# Editing a minibinder against a Cardiobacterium GNAT family N-acetyltransferase

The target was a GNAT family N-acetyltransferase from Cardiobacterium.

Target sequence: MADLTYRTMTAADILAALALWRSIPGLALDAADEPAALAAFLERNPELSEVALANGNIIATLLCGEDGRRATFYHLAVAEHWRGHGIAHHLLTRAENRLRARGITKMRLLVLGDNALGNAYWPKQGWRQQTELNYYSKSLI

Starting binder: SAEDERRVAELERRIRELNAAVKRAEREDPELARRLRRELYATMAEKYRVKYGEAPSGVIDPPDV

Predicted starting complex, target first:
């Protein structure tokens, strides 16, 4: 019987997290996901990112950062064979509790517009789509 | 480019086909539905990459499919 455990992510988890993310079709990685960049992200946002482990192996992640104004989630990922067990919900609940303790009152995430499953899922979890806003980005490189 | 626009249109058609196929398979063939979802997510990411020239970084897939 596999025992599930949950804890905050540390830099020691980075290589295992990357292995998980590379195994998930469609999960995009970029320069922000290089090991040094992830280490810097975790240092800047201590005790907010989460991992789930089964038999000592990372099977799910949630990256979370906040800038004193809003929190943002990245890389909410669950290994395929572990989906449907409420793991993502548990990771989100843990992160939400930590954000509340920090006085952060709003959290956000991005979903591709043509991701019908994702855009059906998040409203059922109580998230509100912000259709009046446009997302703009510009590369600094 | 005209080549990129044609490729995006092909990927959009495939995404529509995959969404319908997942819906049809969900109840009766969960293993097939999982395989189709994997292709669906990969196809959406590829469309974004062709259209914008970069990965769709900072976005989240559905966590419990």

Every structure and binding effect below was predicted by computer, not measured.

## Round 1: A to I at position 42, M to N at 44

In the binder's second helix, A42 grazed the target's P25 and G26, while M44 rested against its D114 and N115. With these edits, the binder was predicted to bind far less avidly, and both were dropped. No reliable complex emerged, though short, polar asparagine may have been a poor substitute for methionine's nonpolar surface.

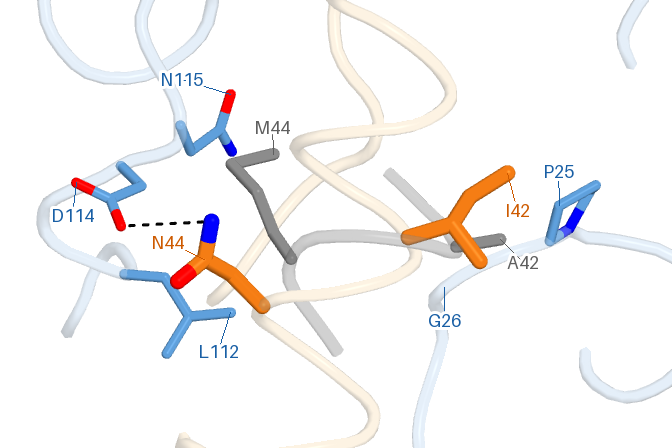
Edits at 42 (A to I) and 44 (M to N) near target P25, G26, D114 and N115, with old side chains gray, new ones orange and target residues blue. These views use one predicted model apiece and draw its polar contacts as dashes; the text goes by what most predictions agree on, which may be fewer bonds.

## Round 2: E to R at position 12, M to L at 44, D to L at 64

E12, in the first helix, had no steady contact. M44 met the target's D114 and N115, and D64, in the binder's tail loop, brushed target R83 and A88. The edits gave a tighter predicted partner, which became the running best. R12 stayed free, L44 kept methionine's contacts, and L64 settled against target L76 and A77. Leucine plausibly suited that nonpolar patch better than a carboxylate, but no edit was tested alone.

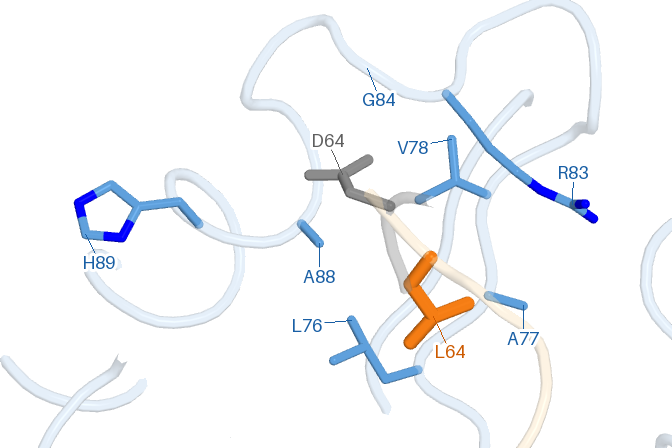
D to L at position 64, with target L76, A77, R83 and A88.

## Round 3: L to M at position 40, A to M at 55, L to W at 64

L40, in the second helix, leaned on target L117. In the tail, A55 skimmed target A28 and L64 met target L76 and A77. Once the edits were in, predicted affinity was far lower, so they were discarded. The complex could not be modelled confidently, leaving crowding by tryptophan as only a guess.

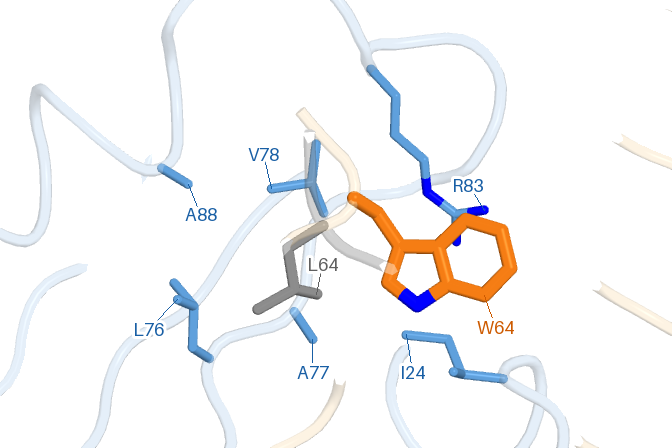
L to W at position 64, with target L76, A77 and V78.

## Round 4: R to M at position 34, A to I at 42

In the second helix, R34 lay against target E80, and A42 grazed target P25 and G26. The edited binder was predicted to bind about as before, and the running best stood. M34 still met E80, suggesting that charge was dispensable at 34, and I42 reached P25. That tolerance cast suspicion on N44 in round 1, albeit in a different background.

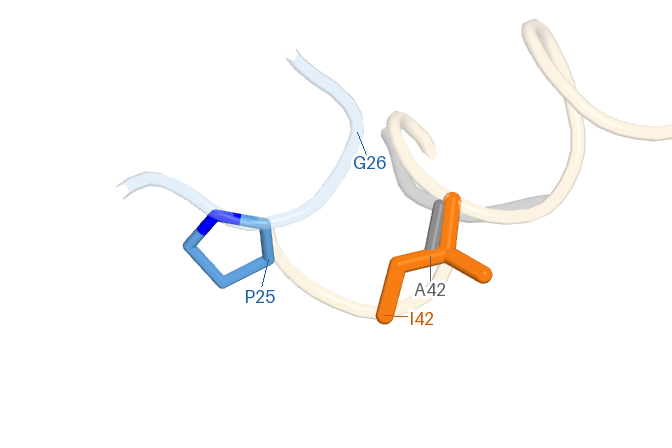
A to I at position 42, with target P25 and G26.

## Round 5: A to S at position 45, D to F at 61, V to G at 65

A45, in the second helix, sat against target G26. In the tail, D61 hydrogen-bonded to target L112 and N115, and V65 touched target Y121. The result was a tighter predicted partner and the new running best.

S45 added a hydrogen bond to the backbone of target G26, while F61 lay against target G26 and L112. G65 made little contact, but binder P62 now met target G118, Y121 and W122. The added hydrogen bond and nonpolar packing may together have outweighed aspartate's lost bonds.

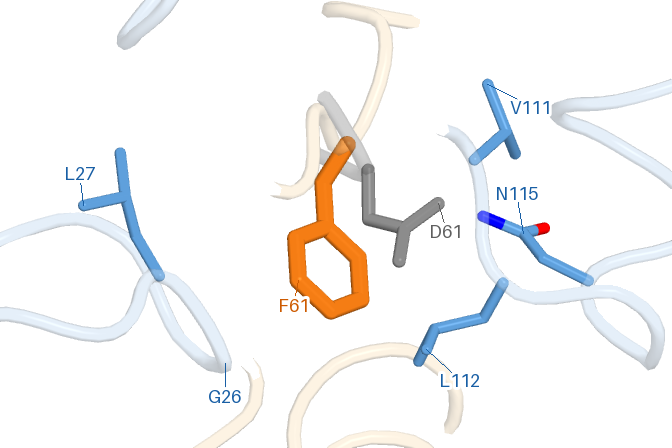
D to F at position 61, with target G26, L112 and N115.

## Round 6: P to Y at position 56, V to I at 59, I to S at 60

In the tail, P56 touched target A28, and V59 lay along target L110 to L112. I60 nestled among target F73, Y74, L76 and W122, pairing backbones with target L110. Predicted affinity fell steeply, and the edits were dropped.

I59 took over I60's pocket and backbone bond, Y56 bonded to the backbone of target L110 to L112, and S60's backbone bonded to target N115. The tail had apparently slipped by one residue, and binder S57 lost its hydrogen bond to target D30. A pocket this hydrophobic probably had little use for serine.

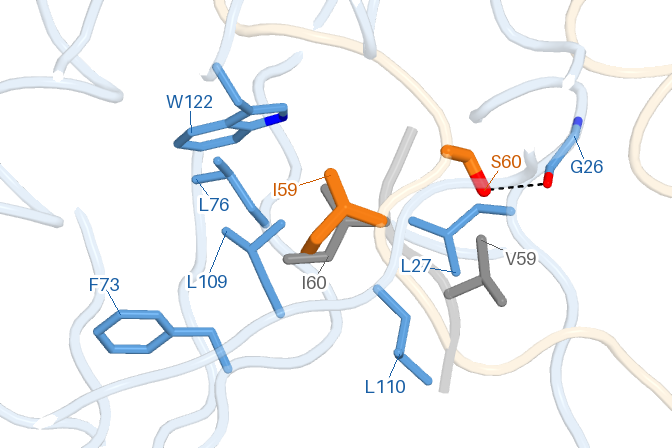
Edits at 59 (V to I) and 60 (I to S), with target F73, L76, L110 and W122.

## Round 7: K to N at position 47, V to I at 59, P to L at 63

K47, in the second helix, formed a salt bridge with target D114. V59 lined target L110 to L112, and P63 fitted against target L76, V78 and R83. This binder was predicted to bind far less avidly and was set aside. N47 lost the bridge, I59 kept only L110, and L63 pulled away from its patch. Lost charge pairing and a less rigid tail could both have contributed.

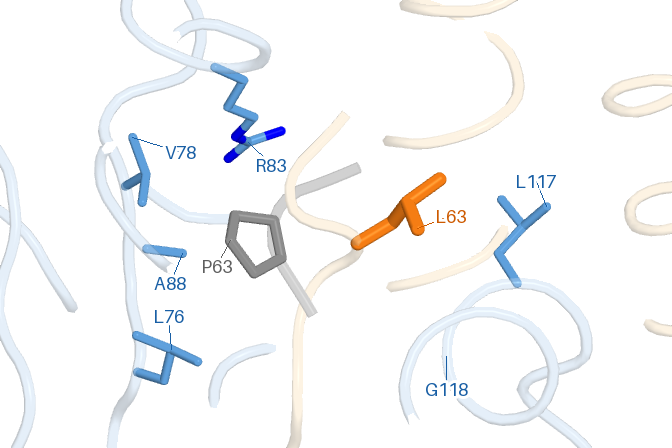
P to L at position 63, with target L76, V78 and R83.

## Round 8: R to K at position 34, R to Q at 38, Y to I at 48

Along the second helix, R34 touched target E80, R38 salt-bridged to it while covering target P25, and Y48 met target L112. The edits made a much looser predicted partner and were not kept. K34 drifted from E80, Q38 offered it only a hydrogen bond, and I48 still reached L112. Since position 34 had tolerated methionine, the lost bridge or the smaller residue at 48 seemed likelier causes.

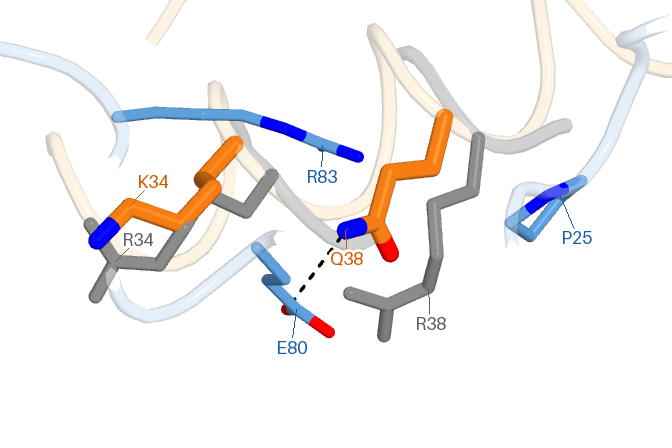
Edits at 34 (R to K) and 38 (R to Q), with target P25 and E80.

## Round 9: L to G at position 44, K to L at 47, P to E at 56

L44 rested on target D114 and N115, K47 paired with D114, and P56 touched target A28. Computed affinity was far lower, and the running best stood. No trustworthy complex was obtained. Glycine can destabilize a helix, and leucine cannot form a salt bridge, so several explanations remained open.

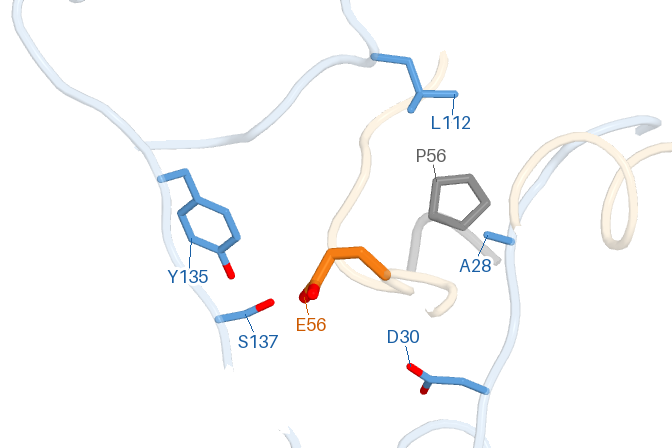
P to E at position 56, with target A28, D30 and L112.

## Round 10: L to F at position 44, S to G at 45, G to D at 58

L44 met target D114 and N115, S45 bonded to target G26, and the tail's G58 skimmed target Y74 and L110. With these edits, modelled binding weakened greatly, and they were discarded. F44 additionally reached target L112 and D58 hydrogen-bonded to target Y135, but G45 lost contact and binder V22 and L40 left target L117. The helices may have been nudged out of place.

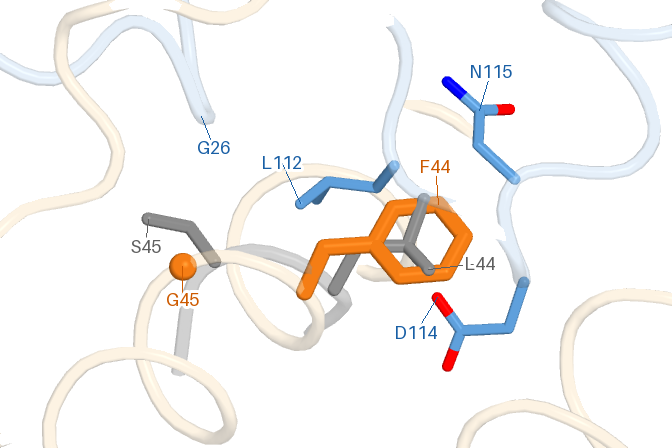
Edits at 44 (L to F) and 45 (S to G), with target G26, L112, D114 and N115.

## Round 11: N to W at position 19, Y to E at 41, A to G at 55

N19, in the first helix, hovered near target D114, A116 and L117. Y41, in the second, grazed target P25, G26 and N115, and A55 skimmed target A28. The variant was a far looser predicted partner and was dropped. Its placement was too uncertain for contacts to explain why.

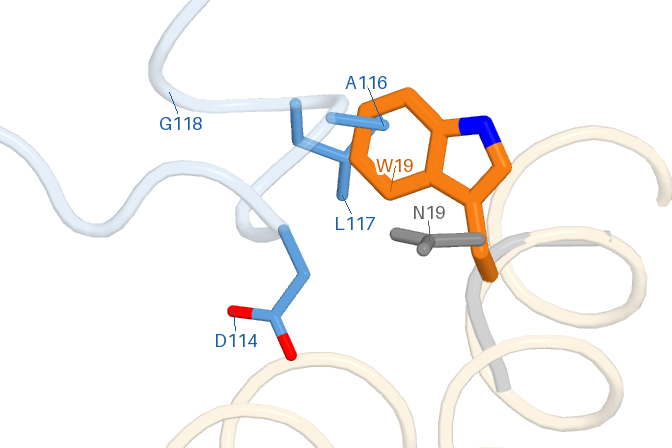
N to W at position 19, laid onto the earlier design's pose, with target D114, A116 and L117.

## Round 12: K to R at position 51, P to M at 62, L to F at 64

K51, in the second helix, had no steady contact. P62 sat against target G118, Y121 and W122, and L64 by now lay on target L117 and Y121. Predicted affinity went down, so the edits were not kept. R51 stayed free, M62 swung to target I24 and R83, and F64 moved toward target L76 and A88. The tail's end had rearranged, perhaps for want of proline's rigidity.

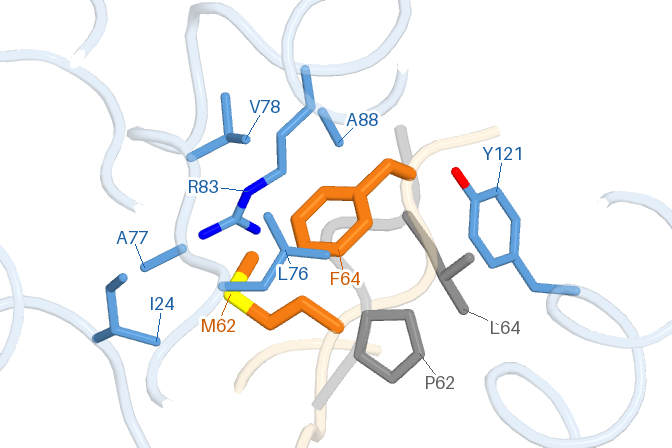
Edits at 62 (P to M) and 64 (L to F), with target I24, L76, R83, A88 and Y121.

## Round 13: N to Y at position 19, A to G at 55

N19 only brushed target D114, A116 and L117, as A55 did target A28. With both edits, the binder was predicted to bind more avidly and became the running best. Y19 lay against target A116 and L117, G55 remained peripheral, and binder P56 regained target L112. The ring probably covered nonpolar surface that asparagine could not, although glycine may have helped the tail settle.

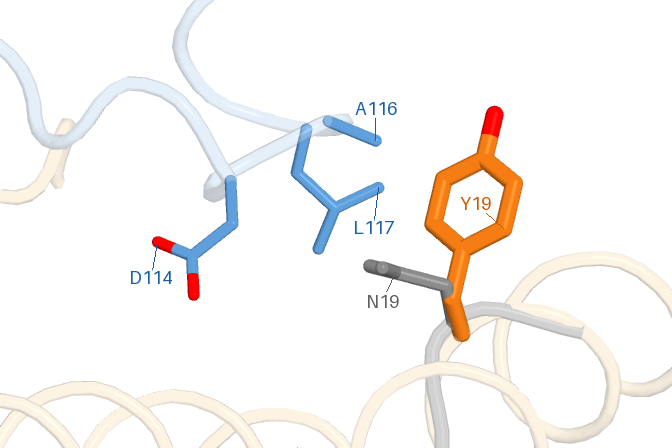
N to Y at position 19, with target D114, A116 and L117.

## Round 14: L to M at position 44, L to Y at 64

L44 met target D114 and N115, and L64 met target L117 and Y121. The edits produced a looser predicted partner and were dropped. M44 kept the same neighbors, but Y64 lost Y121, as did binder P62, and binder V22 and L40 lost L117. Tyrosine may have been too bulky, though methionine's share was unknown.

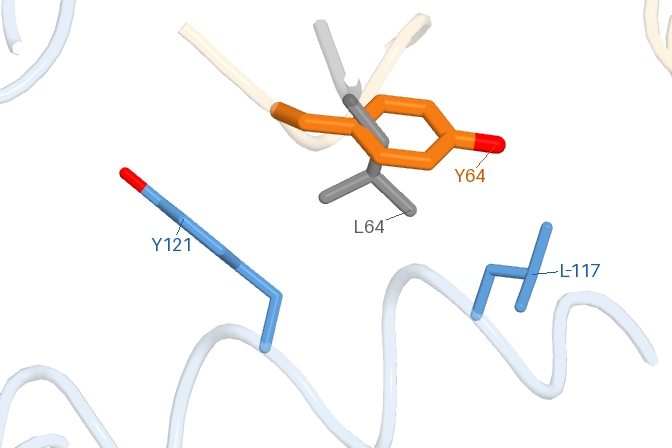
L to Y at position 64, with target L117 and Y121.

## Round 15: R to Y at position 38, P to S at 62

R38 covered target P25 and salt-bridged to target E80, while P62 rested on target G118, Y121 and W122. Expected affinity was lower, leaving the running best unchanged. Y38 touched P25 and E80 and hydrogen-bonded to target R83, but S62 left proline's aromatic site. The new bond apparently could not repay the lost bridge and packing.

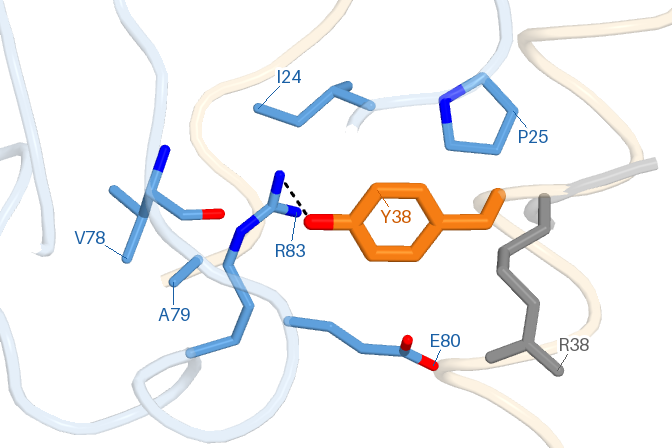
R to Y at position 38, with target P25, E80 and R83.

## Round 16: R to E at position 35, L to F at 40

In the second helix, R35 had no steady contact and L40 leaned on target L117. The edited binder was predicted to bind less avidly and was set aside. E35 stayed free, while F40 and binder Y41 both met target N115 and L117. However, binder P62 lost target W122 and binder P63 lost target L76 and R83, so extra helix contact may have come at the tail's expense.

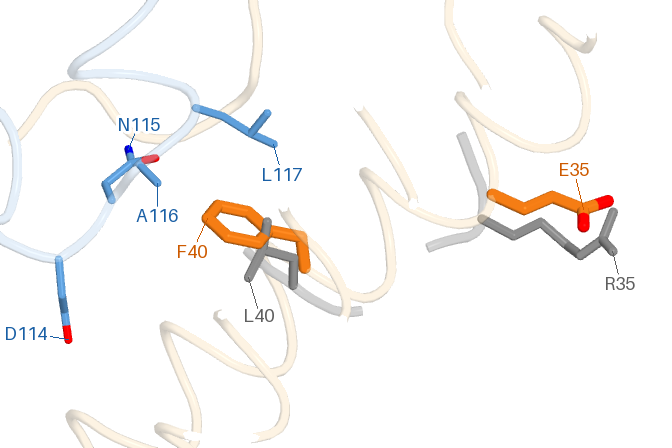
Edits at 35 (R to E) and 40 (L to F), with target N115 and L117.

## Round 17: Y to D at position 19, P to I at 56, F to Y at 61

Y19 covered target A116 and L117, P56 met target A28 and L112, and F61 met target G26 and L112. This was a much looser predicted partner, and it was discarded. Y61 kept its contacts, but D19 and I56 largely withdrew, and binder S57's hydrogen bond moved from target D30 to D33. Aspartate likely suited neither the nonpolar patch nor the nearby target D114.

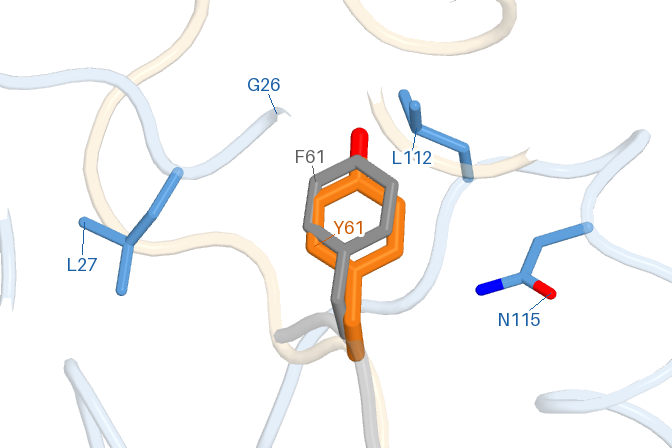
F to Y at position 61, with target G26 and L112.

## Round 18: L to F at position 40, K to L at 47

L40 touched target L117, and K47 paired with target D114. Once these edits were in, predicted affinity was far lower, and neither was kept. F40 spread over target N115 to L117, while L47 touched D114 without pairing its charge. Binder R12 bridged to D114 instead, evidently without compensating. The drop exceeded that of round 16, which also carried F40, pointing to the loss of lysine.

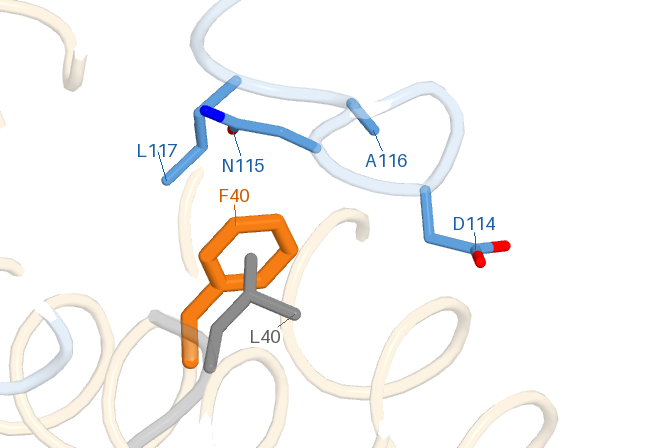
L to F at position 40, with target N115, A116 and L117.

## The final design

The overall best came from round 13 and carried the edits of rounds 2, 5 and 13. It was predicted to bind far better than the starting binder, with a confidently modelled interface.

Final binder: SAEDERRVAELRRRIRELYAAVKRAEREDPELARRLRRELYATLSEKYRVKYGEGPSGVIFPPLG

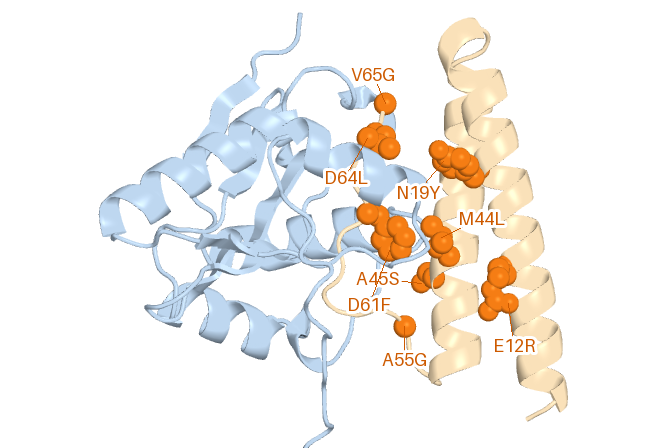
The final complex, with the target pale blue, the binder pale orange and side chains that differ from the start as orange spheres.

## What this target wants from a binder

The predictions favored a largely hydrophobic tail held in register. Binder I60 filled the pocket of target F73, L76, L109 and W122 and paired backbones with target L110, flanked by binder V59 and F61. Prolines suited positions 56, 62 and 63, S57 supplied a hydrogen bond to target D30, and leucine was preferred to aromatics at 64.

On the helices, they favored positive charges at 38 and 47, facing target E80 and D114. They also favored tyrosine at 19 and leucine at 40 around target L117, leucine at 44, and serine at 45 to bond with the backbone of target G26.

Designs had weaker predicted binding when they lost either salt bridge, replaced a tail proline, put serine at 60, or put aromatics at 40, 44 or 64. Every round combined edits, so these preferences remain inferences.